# Mutating a nanobody against human HMCES

The starting design is a nanobody that sits against helices and loops of human HMCES, the abasic site processing protein, mainly using its CDR2 and CDR3 loops. All structures and binding outcomes here are computed predictions rather than measurements.

Target sequence: CGRTSCHLPRDVLTRACAYQDRRGQQRLPEWRDPDKYCPSYNKSPQSNSPVLLSRLHFEKDADSSERIIAPMRWGLVPSWFKESDPSKLQFNTTNCRSDTVMEKRSFKVPLGKGRRCVVLADGFYEWQRCQGTNQRQPYFIYFPQIKTEKSGSIGAADSPENWEKVWDNWRLLTMAGIFDCWEPPEGGDVLYSYTIITVDSCKGLSDIHHRMPAILDGEEAVSKWLDFGEVSTQEALKLIHPTENITFHAVSSVVNNSRNNTPECLAPV

Starting nanobody: EVQLVESGGRLVRTGGSLRLSCAASGLTFSSYAMGWFRQAPGKEREVVAAISRSGGSTWHADFVKGRFTISRDNAKNTVYLQMNSLKPEDTAVYYCAATFGYHLTEDAYDYWGQGTQVTVSS

Folding the sequences together gives this model.
């Protein structure tokens, strides 16, 4: 998983993240660093994307079921990293395999500190390798969406009215992530960065790609993954498995160039 | 200075019961998850039980399940381990430990007590 779409305006995104705390009260997540949110149909590693995390990470007396939303850098930079430039990290931290997460220091250490997050996206892209050619077919992969008479079709986002019909009620993809906090050695702001946990693909996606992000399907899974105050690391890891509750459609090669940021990136072909 | 002080360890007969206590000072106790660990002679230290900061979640190792119960009293800054149906295999030094998150592995724990000896006679 190395490409996502997360294009909703901040207010629409925030409303899509409405949740209930442990006492049953309806809440919206509180933003940190909202000025760093950069919506795009075509997000790649090293870009910022919004994640959910427990308020307990910021306030020692907080209810650990309360959520913060914050943009973080895709590509985890370990807290122990000694160079001044994160691009000098000698190993890829865009993803973290679930089967080795407790063996890799870069992921085991922050996970042991309860640094679990939920990575938000409209959906993600994967490229299917075609036999006998170097051509790859991109697909946009996302949660099944509820269809109503008010619903619009993806791909016809050529007017404000159609965009709202598709996206105002979009169910955001919720992926399990791990984050860390790195203090640059020369000073400056703490860098928050994340990795997406991956698993073997479900049968429905196996013809497209052999790996998929670990998807947290439903509020119970999201709440347990986030609540490091009440859900142990070991219990949280039981939430990490493939899901069949996913859908997809083919998209054009416009998405191949990560600088293309248009609705065509995720439009069905 | 953070201090965790275990008490209540002693010699008991097989089948007996014992309650261990761990008093905490120098930290905001209600912000920390607590664990009990044990180390028998010649063996690695192992987690026995853990409890979340609120006490709302507990975990017990399979080898003590149904016999040991972890609990905490945040008003008294104390975590307990009730040990019932004791076996000679439970003979060990028992340690209390604290961590900010909620973890079941020794390396995630920041603060440790000095330990209390539990000996279970045949």
């Amino acid at each position: 998983c190395g490409r996502t779409s997360c294009h909703l305006p901040r207010d629409v995104l925030t409303r899509a993240c409405a949740y209930q705390d442990r006492r049953g009260q309806q809440r919206l997540p509180e933003w940190r660093d909202p000025d760093k949110y950069c919506p795009s149909y075509n997000k790649s590693p090293q870009s910022n994307s919004p994640v959910l995390l427990s308020r307990l990470h910021f306030e020692k007396d907080a209810d650990s079921s309360e959520r913060i939303i914050a943009p973080m850098r895709w590509g985890l930079v370990p807290s122990w990293f000694k160079e001044s430039d994160p691009s000098k990290l000698q190993f890829n931290t865009t993803n973290c395999r679930s089967d080795t997460v407790m063996e890799k220091r870069s992921f085991k250490v922050p996970l042991g500190k309860g640094r679990r997050c939920v990575v938000l996206a409209d959906g993600f892209y994967e490229w299917q390798r075609c036999q006998g050619t170097n051509q790859r077919q991109p697909y946009f992969i996302y949660f099944p969406q509820i269809k109503t008479e008010k619903s619009g079709s993806i791909g016809a986002a050529d007017s404000p009215e159609n965009w709202e019909k598709v996206w105002d009620n979009w169910r955001l993809l919720t992926m399990a992530g791990i984050f860390d906090c790195w203090e640059p050695p020369e000073g400056g702001d703490v860098l928050y960065s994340y990795t997406i946990i991956t698993v073997d693909s479900c049968k429905g996606l196996s013809d497209i790609h052999h790996r998929m992000p670990a998807i947290l399907d439903g509020e119970e899974a999201v709440s347990k993954w986030l609540d490091f105050g009440e859900v142990s690391t070991q219990e949280a890891l039981k939430l990490i498995h493939p899901t069949e509750n996913i859908t997809f459609h083919a998209v054009s090669s416009v998405v191949n160039n990560s600088r293309n940021n248009t609705p065509e990136c995720l439009a069905p072909v | 200075e953070v201090q965790l002080v275990e008490s209540g360890g002693r010699l008991v007969r097989t089948g007996g019961s014992l309650r261990l206590s761990c008093a905490a000072s120098g930290l905001t106790f209600s912000s920390y998850a607590m664990g009990w660990f044990r180390q028998a002679p010649g063996k690695e230290r192992e987690v026995v039980a853990a409890i979340s900061r609120s006490g709302g979640s507990t975990w017990h190792a399979d080898f003590v399940k149904g016999r040991f119960t972890i609990s905490r009293d945040n008003a008294k800054n104390t975590v307990y381990l009730q040990m019932n149906s004791l076996k000679p295999e439970d003979t060990a030094v028992y340690y209390c430990a604290a961590t900010f998150g909620y973890h079941l592995t020794e390396d995630a724990y920041d603060y440790w007590g000095q330990g209390t000896q539990v000996t279970v006679s045949s």

Numbering runs sequentially along each chain, not by an antibody scheme. In CDR2, Ser52, Ser54 and Ser57 hydrogen-bond to target Glu230, while Arg53 reaches target Leu56 and Lys60. In CDR3, Phe100 rests against target Leu56 and Phe228, and Tyr102 pairs its backbone with those of target Phe228 and Thr233. Binder His103 meets target Gly112 and Thr233, binder Leu104 meets target Gln234, and binder Asp107 forms a salt bridge with target Lys108.

Each mutant is made from, and compared with, the best design so far, called the baseline.

## T99D+F100W+H103S

Binder Thr99 has no lasting contact, Phe100 lies against target Leu56 and Phe228, and His103 against target Gly112 and Thr233. The predicted interaction is essentially unaffected, so the baseline stays.

Trp100 additionally reaches target Lys60, but Ser103 loses target Thr233, and binder Arg53 and Tyr102 give up hydrogen bonds. Gains and losses may cancel.

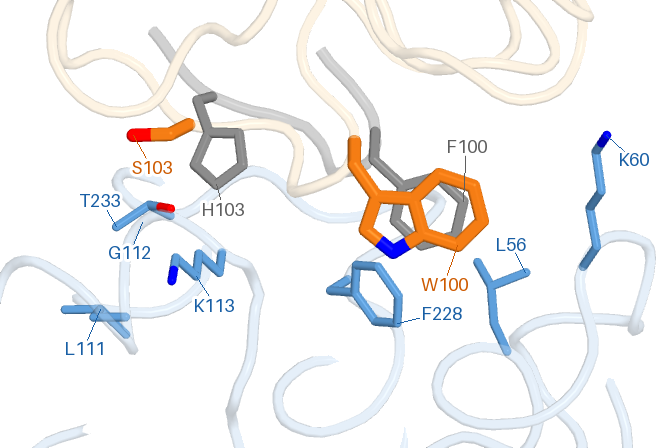
H103S and F100W near target Leu56, Gly112 and Phe228, with old side chains gray, new ones orange and target residues blue. Only one of the repeated predictions is pictured each time, with dashes for its possible hydrogen bonds; some don't hold up in repeat predictions, and the text doesn't count them.

## G101A

Binder Gly101 only grazes target Phe228. G101A is predicted to be highly beneficial for binding, and it joins the baseline.

The added methyl group nestles against target Lys113 and Phe228. Binder Arg53 gains a backbone hydrogen bond with target Gly229, while binder Ser57 loses its bond to target Glu230. Alanine probably fills a small gap, and may also steady the loop, since it allows fewer backbone conformations than glycine.

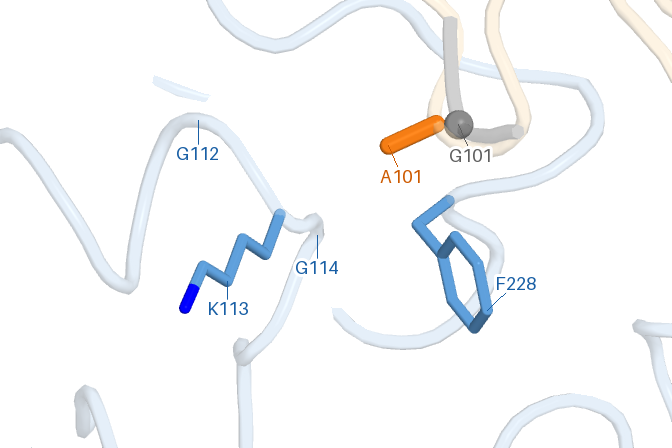
G101A beside target Lys113 and Phe228.

## T99D+F100W+A101G

Binder Thr99 has no regular partner, Phe100 now contacts target Leu56, Lys60 and Phe228, and Ala101 contacts target Lys113 and Phe228. This mutant is expected to bind far less avidly than the baseline and is dropped.

No reliable binding pose emerges, so contacts cannot explain the result. Losing alanine is a plausible cause, as the other two mutations were tolerated in the first mutant.

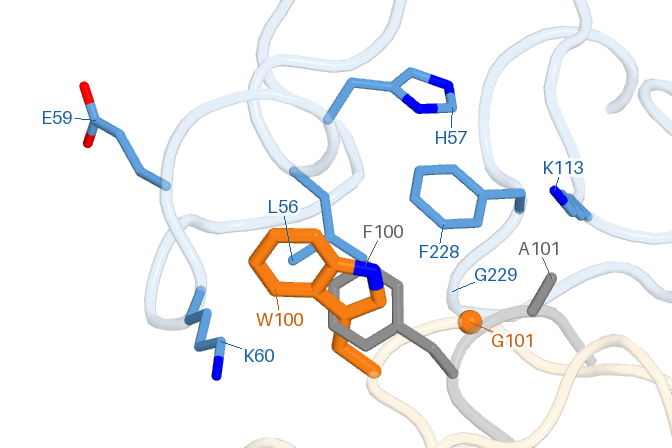
F100W and A101G with target Leu56, Lys60, Lys113 and Phe228.

## T99S+A101G+A108E

Binder Thr99 is unengaged, Ala101 sits against target Lys113 and Phe228, and Ala108 skims target Gly112. With these mutations, the modelled grip is far worse, and the baseline stands.

Glu108 leans on target Gly112, but Gly101 hardly reaches target Phe228. Binder Tyr102 and Leu104 lose backbone hydrogen bonds to target Thr233 and Gln234, suggesting that CDR3 is seated less well.

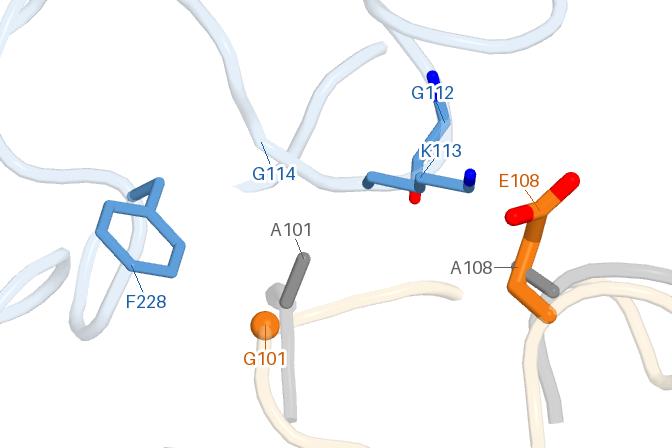
A101G and A108E near target Gly112, Lys113 and Phe228.

## T99S+A101G+T105Y

The same changes at positions 99 and 101 now accompany replacement of binder Thr105, which brushes target Gln234. What follows is a large predicted impairment, and the mutant is set aside.

Tyr105 finds target Met102 and Thr233, and binder His103 bonds to the backbone of target Gly112. These additions apparently cannot make up for the missing methyl at 101.

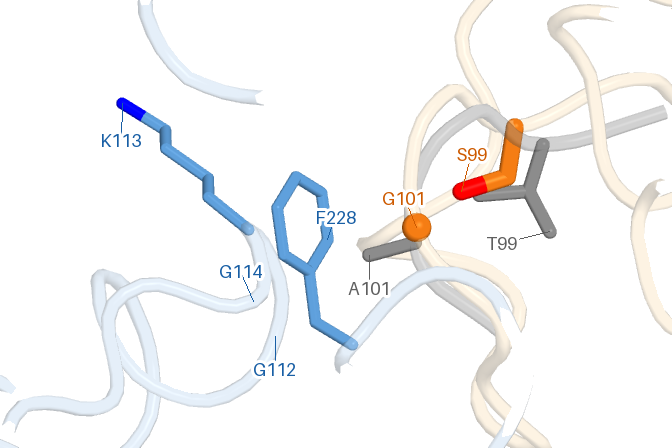
A101G and T99S near target Gly112, Lys113 and Phe228.

## S31R+S52H+A101W

Binder Ser31 hydrogen-bonds to the backbone of target Lys60, Ser52 bonds to target Glu230, and Ala101 touches target Lys113 and Phe228. The computed interaction suffers greatly, leaving the baseline unchanged.

The mutant cannot be placed on the target with confidence. Three small contact residues have become bulky, so crowding is plausible, but no single mutation can be blamed.

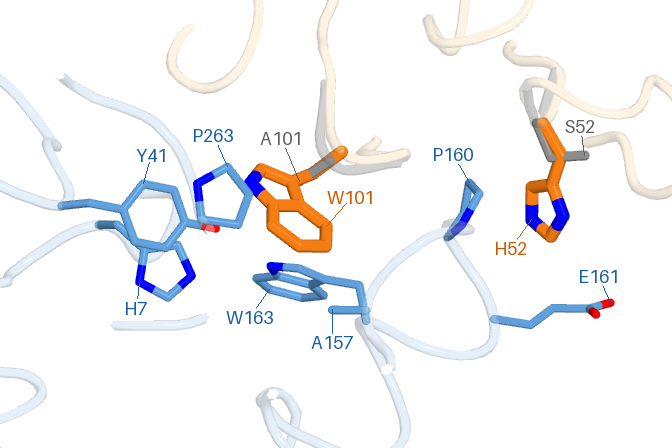
A101W and S52H, with the old binder overlaid on the new pose, alongside target His7, Tyr41 and Trp163.

## T99S+A101G+L104F

Binder Thr99 lacks a partner, Ala101 meets target Lys113 and Phe228, and Leu104 lies against target Gln234, bonding to it through the backbone. The combination is predicted to be strongly detrimental and is not kept.

Phe104 contacts target Ser232 and Gln234 without that bond, Gly101 makes only glancing contacts, and binder Phe100 loses target Lys60. Every mutant restoring Gly101 has fallen far behind, which points to that shared change.

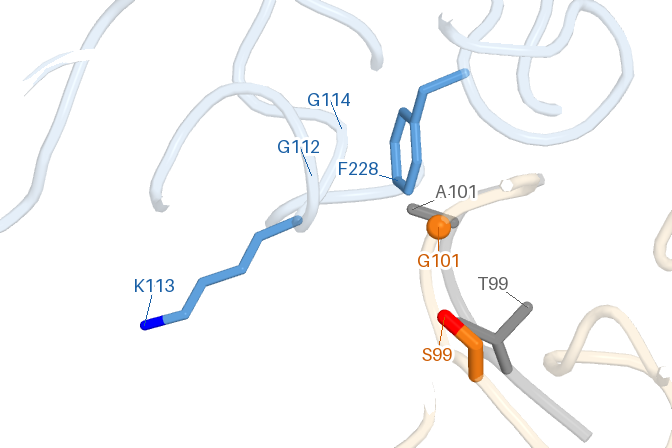
A101G and T99S beside target Gly112, Lys113, Gly114 and Phe228.

## T28K+S30N+T99N

Binder Thr28 in CDR1 lightly touches target Asp61, while Ser30 and Thr99 make no sustained contact. This mutant is expected to bind more avidly, and all three mutations enter the baseline.

Lys28 forms a salt bridge with target Asp61, which Asn30 just reaches. Asn99 hydrogen-bonds to the backbone of target Gly112, and binder Ala108 settles against the same glycine. Charge pairing and the new hydrogen bond may both help, but their effects are not separated.

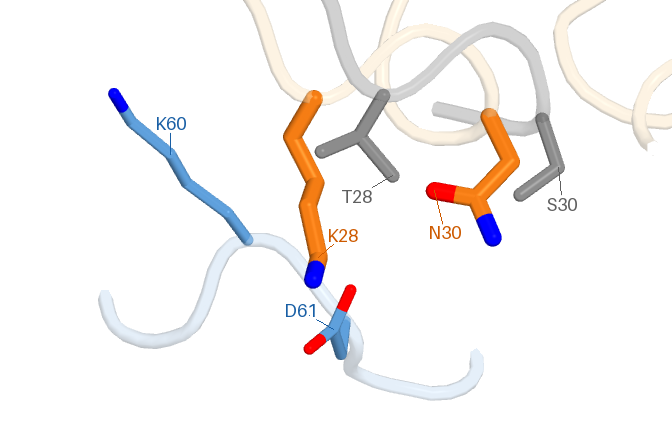
T28K and S30N beside target Lys60 and Asp61.

## S31E

Binder Ser31 rests against target Lys60 and bonds to its backbone. With S31E, the binder is predicted to grip worse, so serine stays.

Glu31 still touches target Lys60 but loses the bond and brings negative charge close to target Asp61. Binder Phe100 also loses target Leu56. Repulsion and removal of the serine hydroxyl are the likely causes.

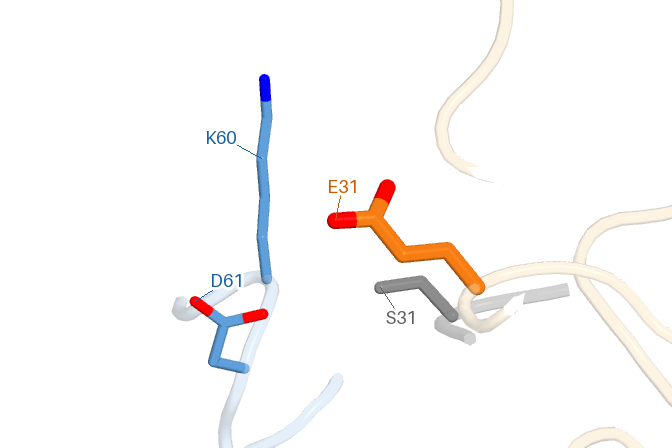
S31E beside target Lys60 and Asp61.

## K28T+F100Y

These mutations replace binder Lys28, paired with target Asp61, and Phe100, which lies against target Leu56 and Phe228. No net effect on binding is predicted, and neither is kept.

The salt bridge disappears, while Tyr100 retains the ring contacts and adds a hydrogen bond to the backbone of target Leu56. One may offset the other, or both may matter little.

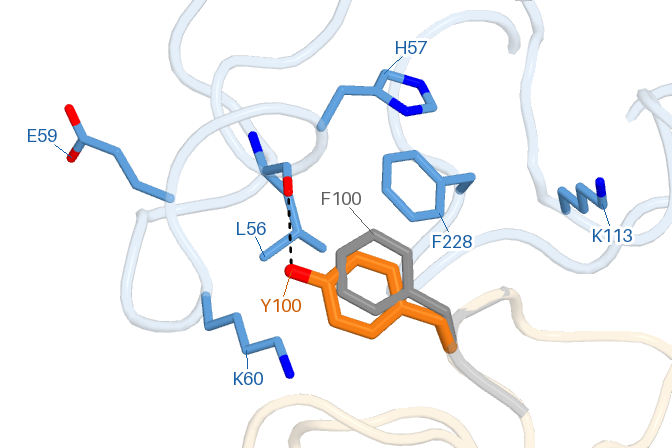
F100Y among target Leu56, Lys60 and Phe228.

## T105D+E106S

Binder Thr105 grazes target Gln234, and Glu106 has no consistent contact. The modelled interaction benefits slightly, and both mutations are carried forward.

Asp105 makes faint contacts with target Met102, Lys108 and Gln234, Ser106 remains unengaged, and binder His103 loses a hydrogen bond to target Thr233. Placing negative charge near target Lys108 might help, but the contacts offer no clear explanation.

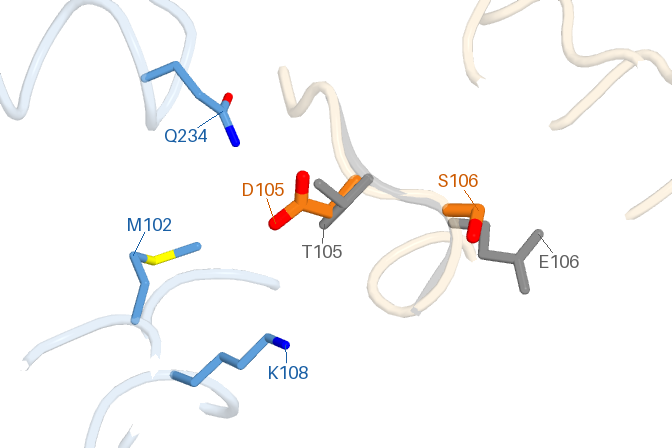
T105D and E106S near target Met102, Lys108 and Gln234.

## K28T+F100Y with Asp105 and Ser106 present

Binder Lys28 still pairs with target Asp61, and Phe100 still meets target Leu56 and Phe228. The mutations are predicted to be neutral for binding, so the baseline holds.

Tyr100 again bonds to the backbone of target Leu56 as Thr28 gives up the salt bridge, consistent with the same even trade.

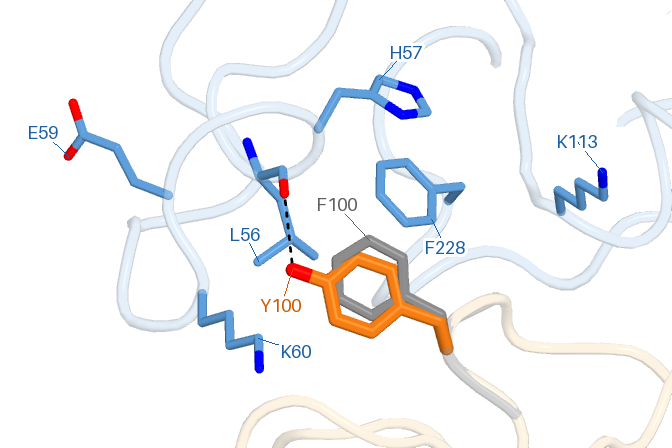
F100Y with target Leu56, His57 and Phe228.

## R53H+S54R

Binder Arg53 touches target Leu56 and bonds to the backbones of target Lys60, Ala62 and Gly229. Binder Ser54 bonds to target Glu230. The mutant is expected to bind slightly more avidly and becomes the baseline.

His53 retains only target Gly229 among those partners, but the backbones of binder His53, Arg54 and Gly56 now all bond to target Glu230. Arg54 also lies against that glutamate and near the like-charged target Arg22. Better cradling of the glutamate may narrowly outweigh repulsion and lost contacts.

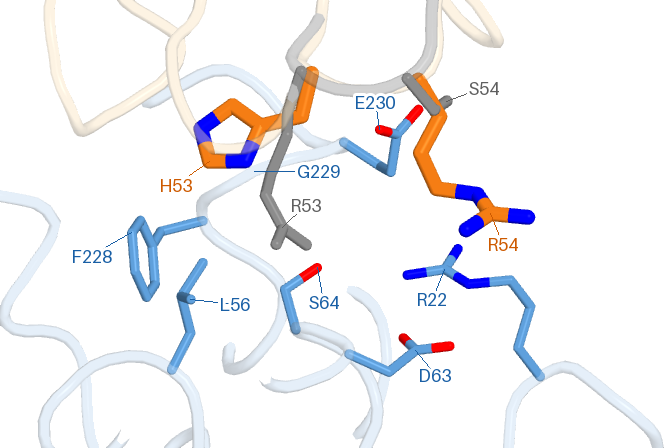
R53H and S54R near target Arg22, Gly229 and Glu230.

## K28W+F100L+A108H

Binder Lys28 pairs with target Asp61, Phe100 contacts target Leu56 and Phe228, and Ala108 brushes target Gly112. With these mutations, the predicted grip is far worse, and none is kept.

There is no dependable pose to interpret. Losing the aromatic ring at 100, losing the salt bridge or adding bulk could each contribute.

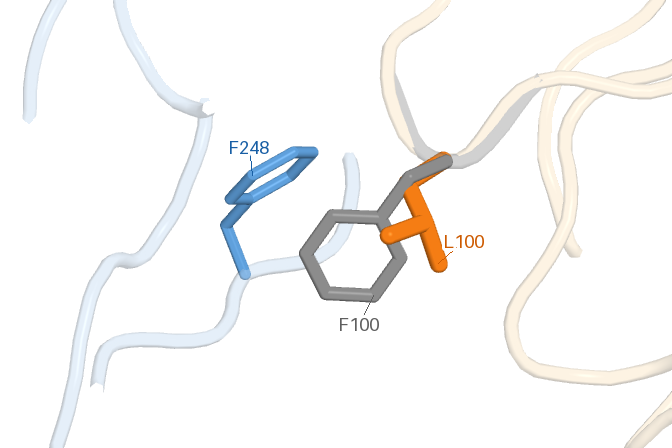
F100L, with the old binder overlaid on the new pose, alongside target Phe248.

## The resulting design

The best design carries T28K+S30N+R53H+S54R+T99N+G101A+T105D+E106S. It is predicted to bind far better than the start, with a confidently modelled interface.

Final sequence: EVQLVESGGRLVRTGGSLRLSCAASGLKFNSYAMGWFRQAPGKEREVVAAISHRGGSTWHADFVKGRFTISRDNAKNTVYLQMNSLKPEDTAVYYCAANFAYHLDSDAYDYWGQGTQVTVSS

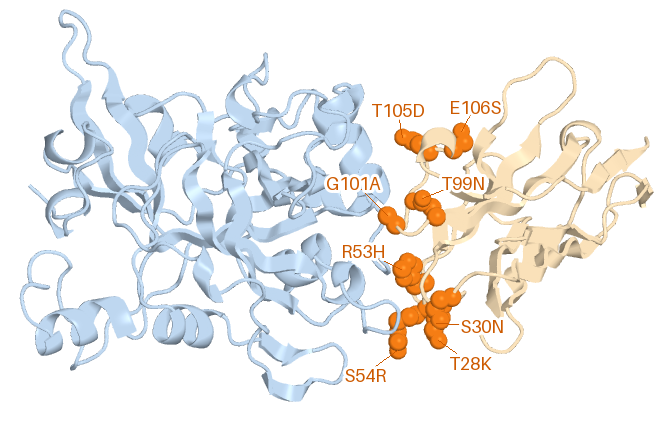
The whole final complex, with the target pale blue, the binder pale orange and side chains that differ from the start as orange spheres.

## What HMCES wants from a binder

The predictions most clearly favor alanine at binder position 101, beside target Lys113 and Phe228. Position 100 suits an aromatic ring against target Leu56 and Phe228: phenylalanine serves, and tyrosine or tryptophan can be tolerated in combinations. Binder Tyr102 and Leu104 supply backbone hydrogen bonds and Asp107 pairs with target Lys108, though none is tested alone.

Around this core, the favored designs surround target Glu230 with CDR2 hydrogen-bond donors and keep binder Ser31 bonded to the backbone of target Lys60. They also offer lysine at 28 to target Asp61 and asparagine at 99 to target Gly112, a benefit seen only as part of a group.

The predictions argue against glycine at 101, negative charge at 31 and introducing several bulky side chains at contact positions together. Extra contacts farther along CDR3 do not appear to replace the close fit of Ala101.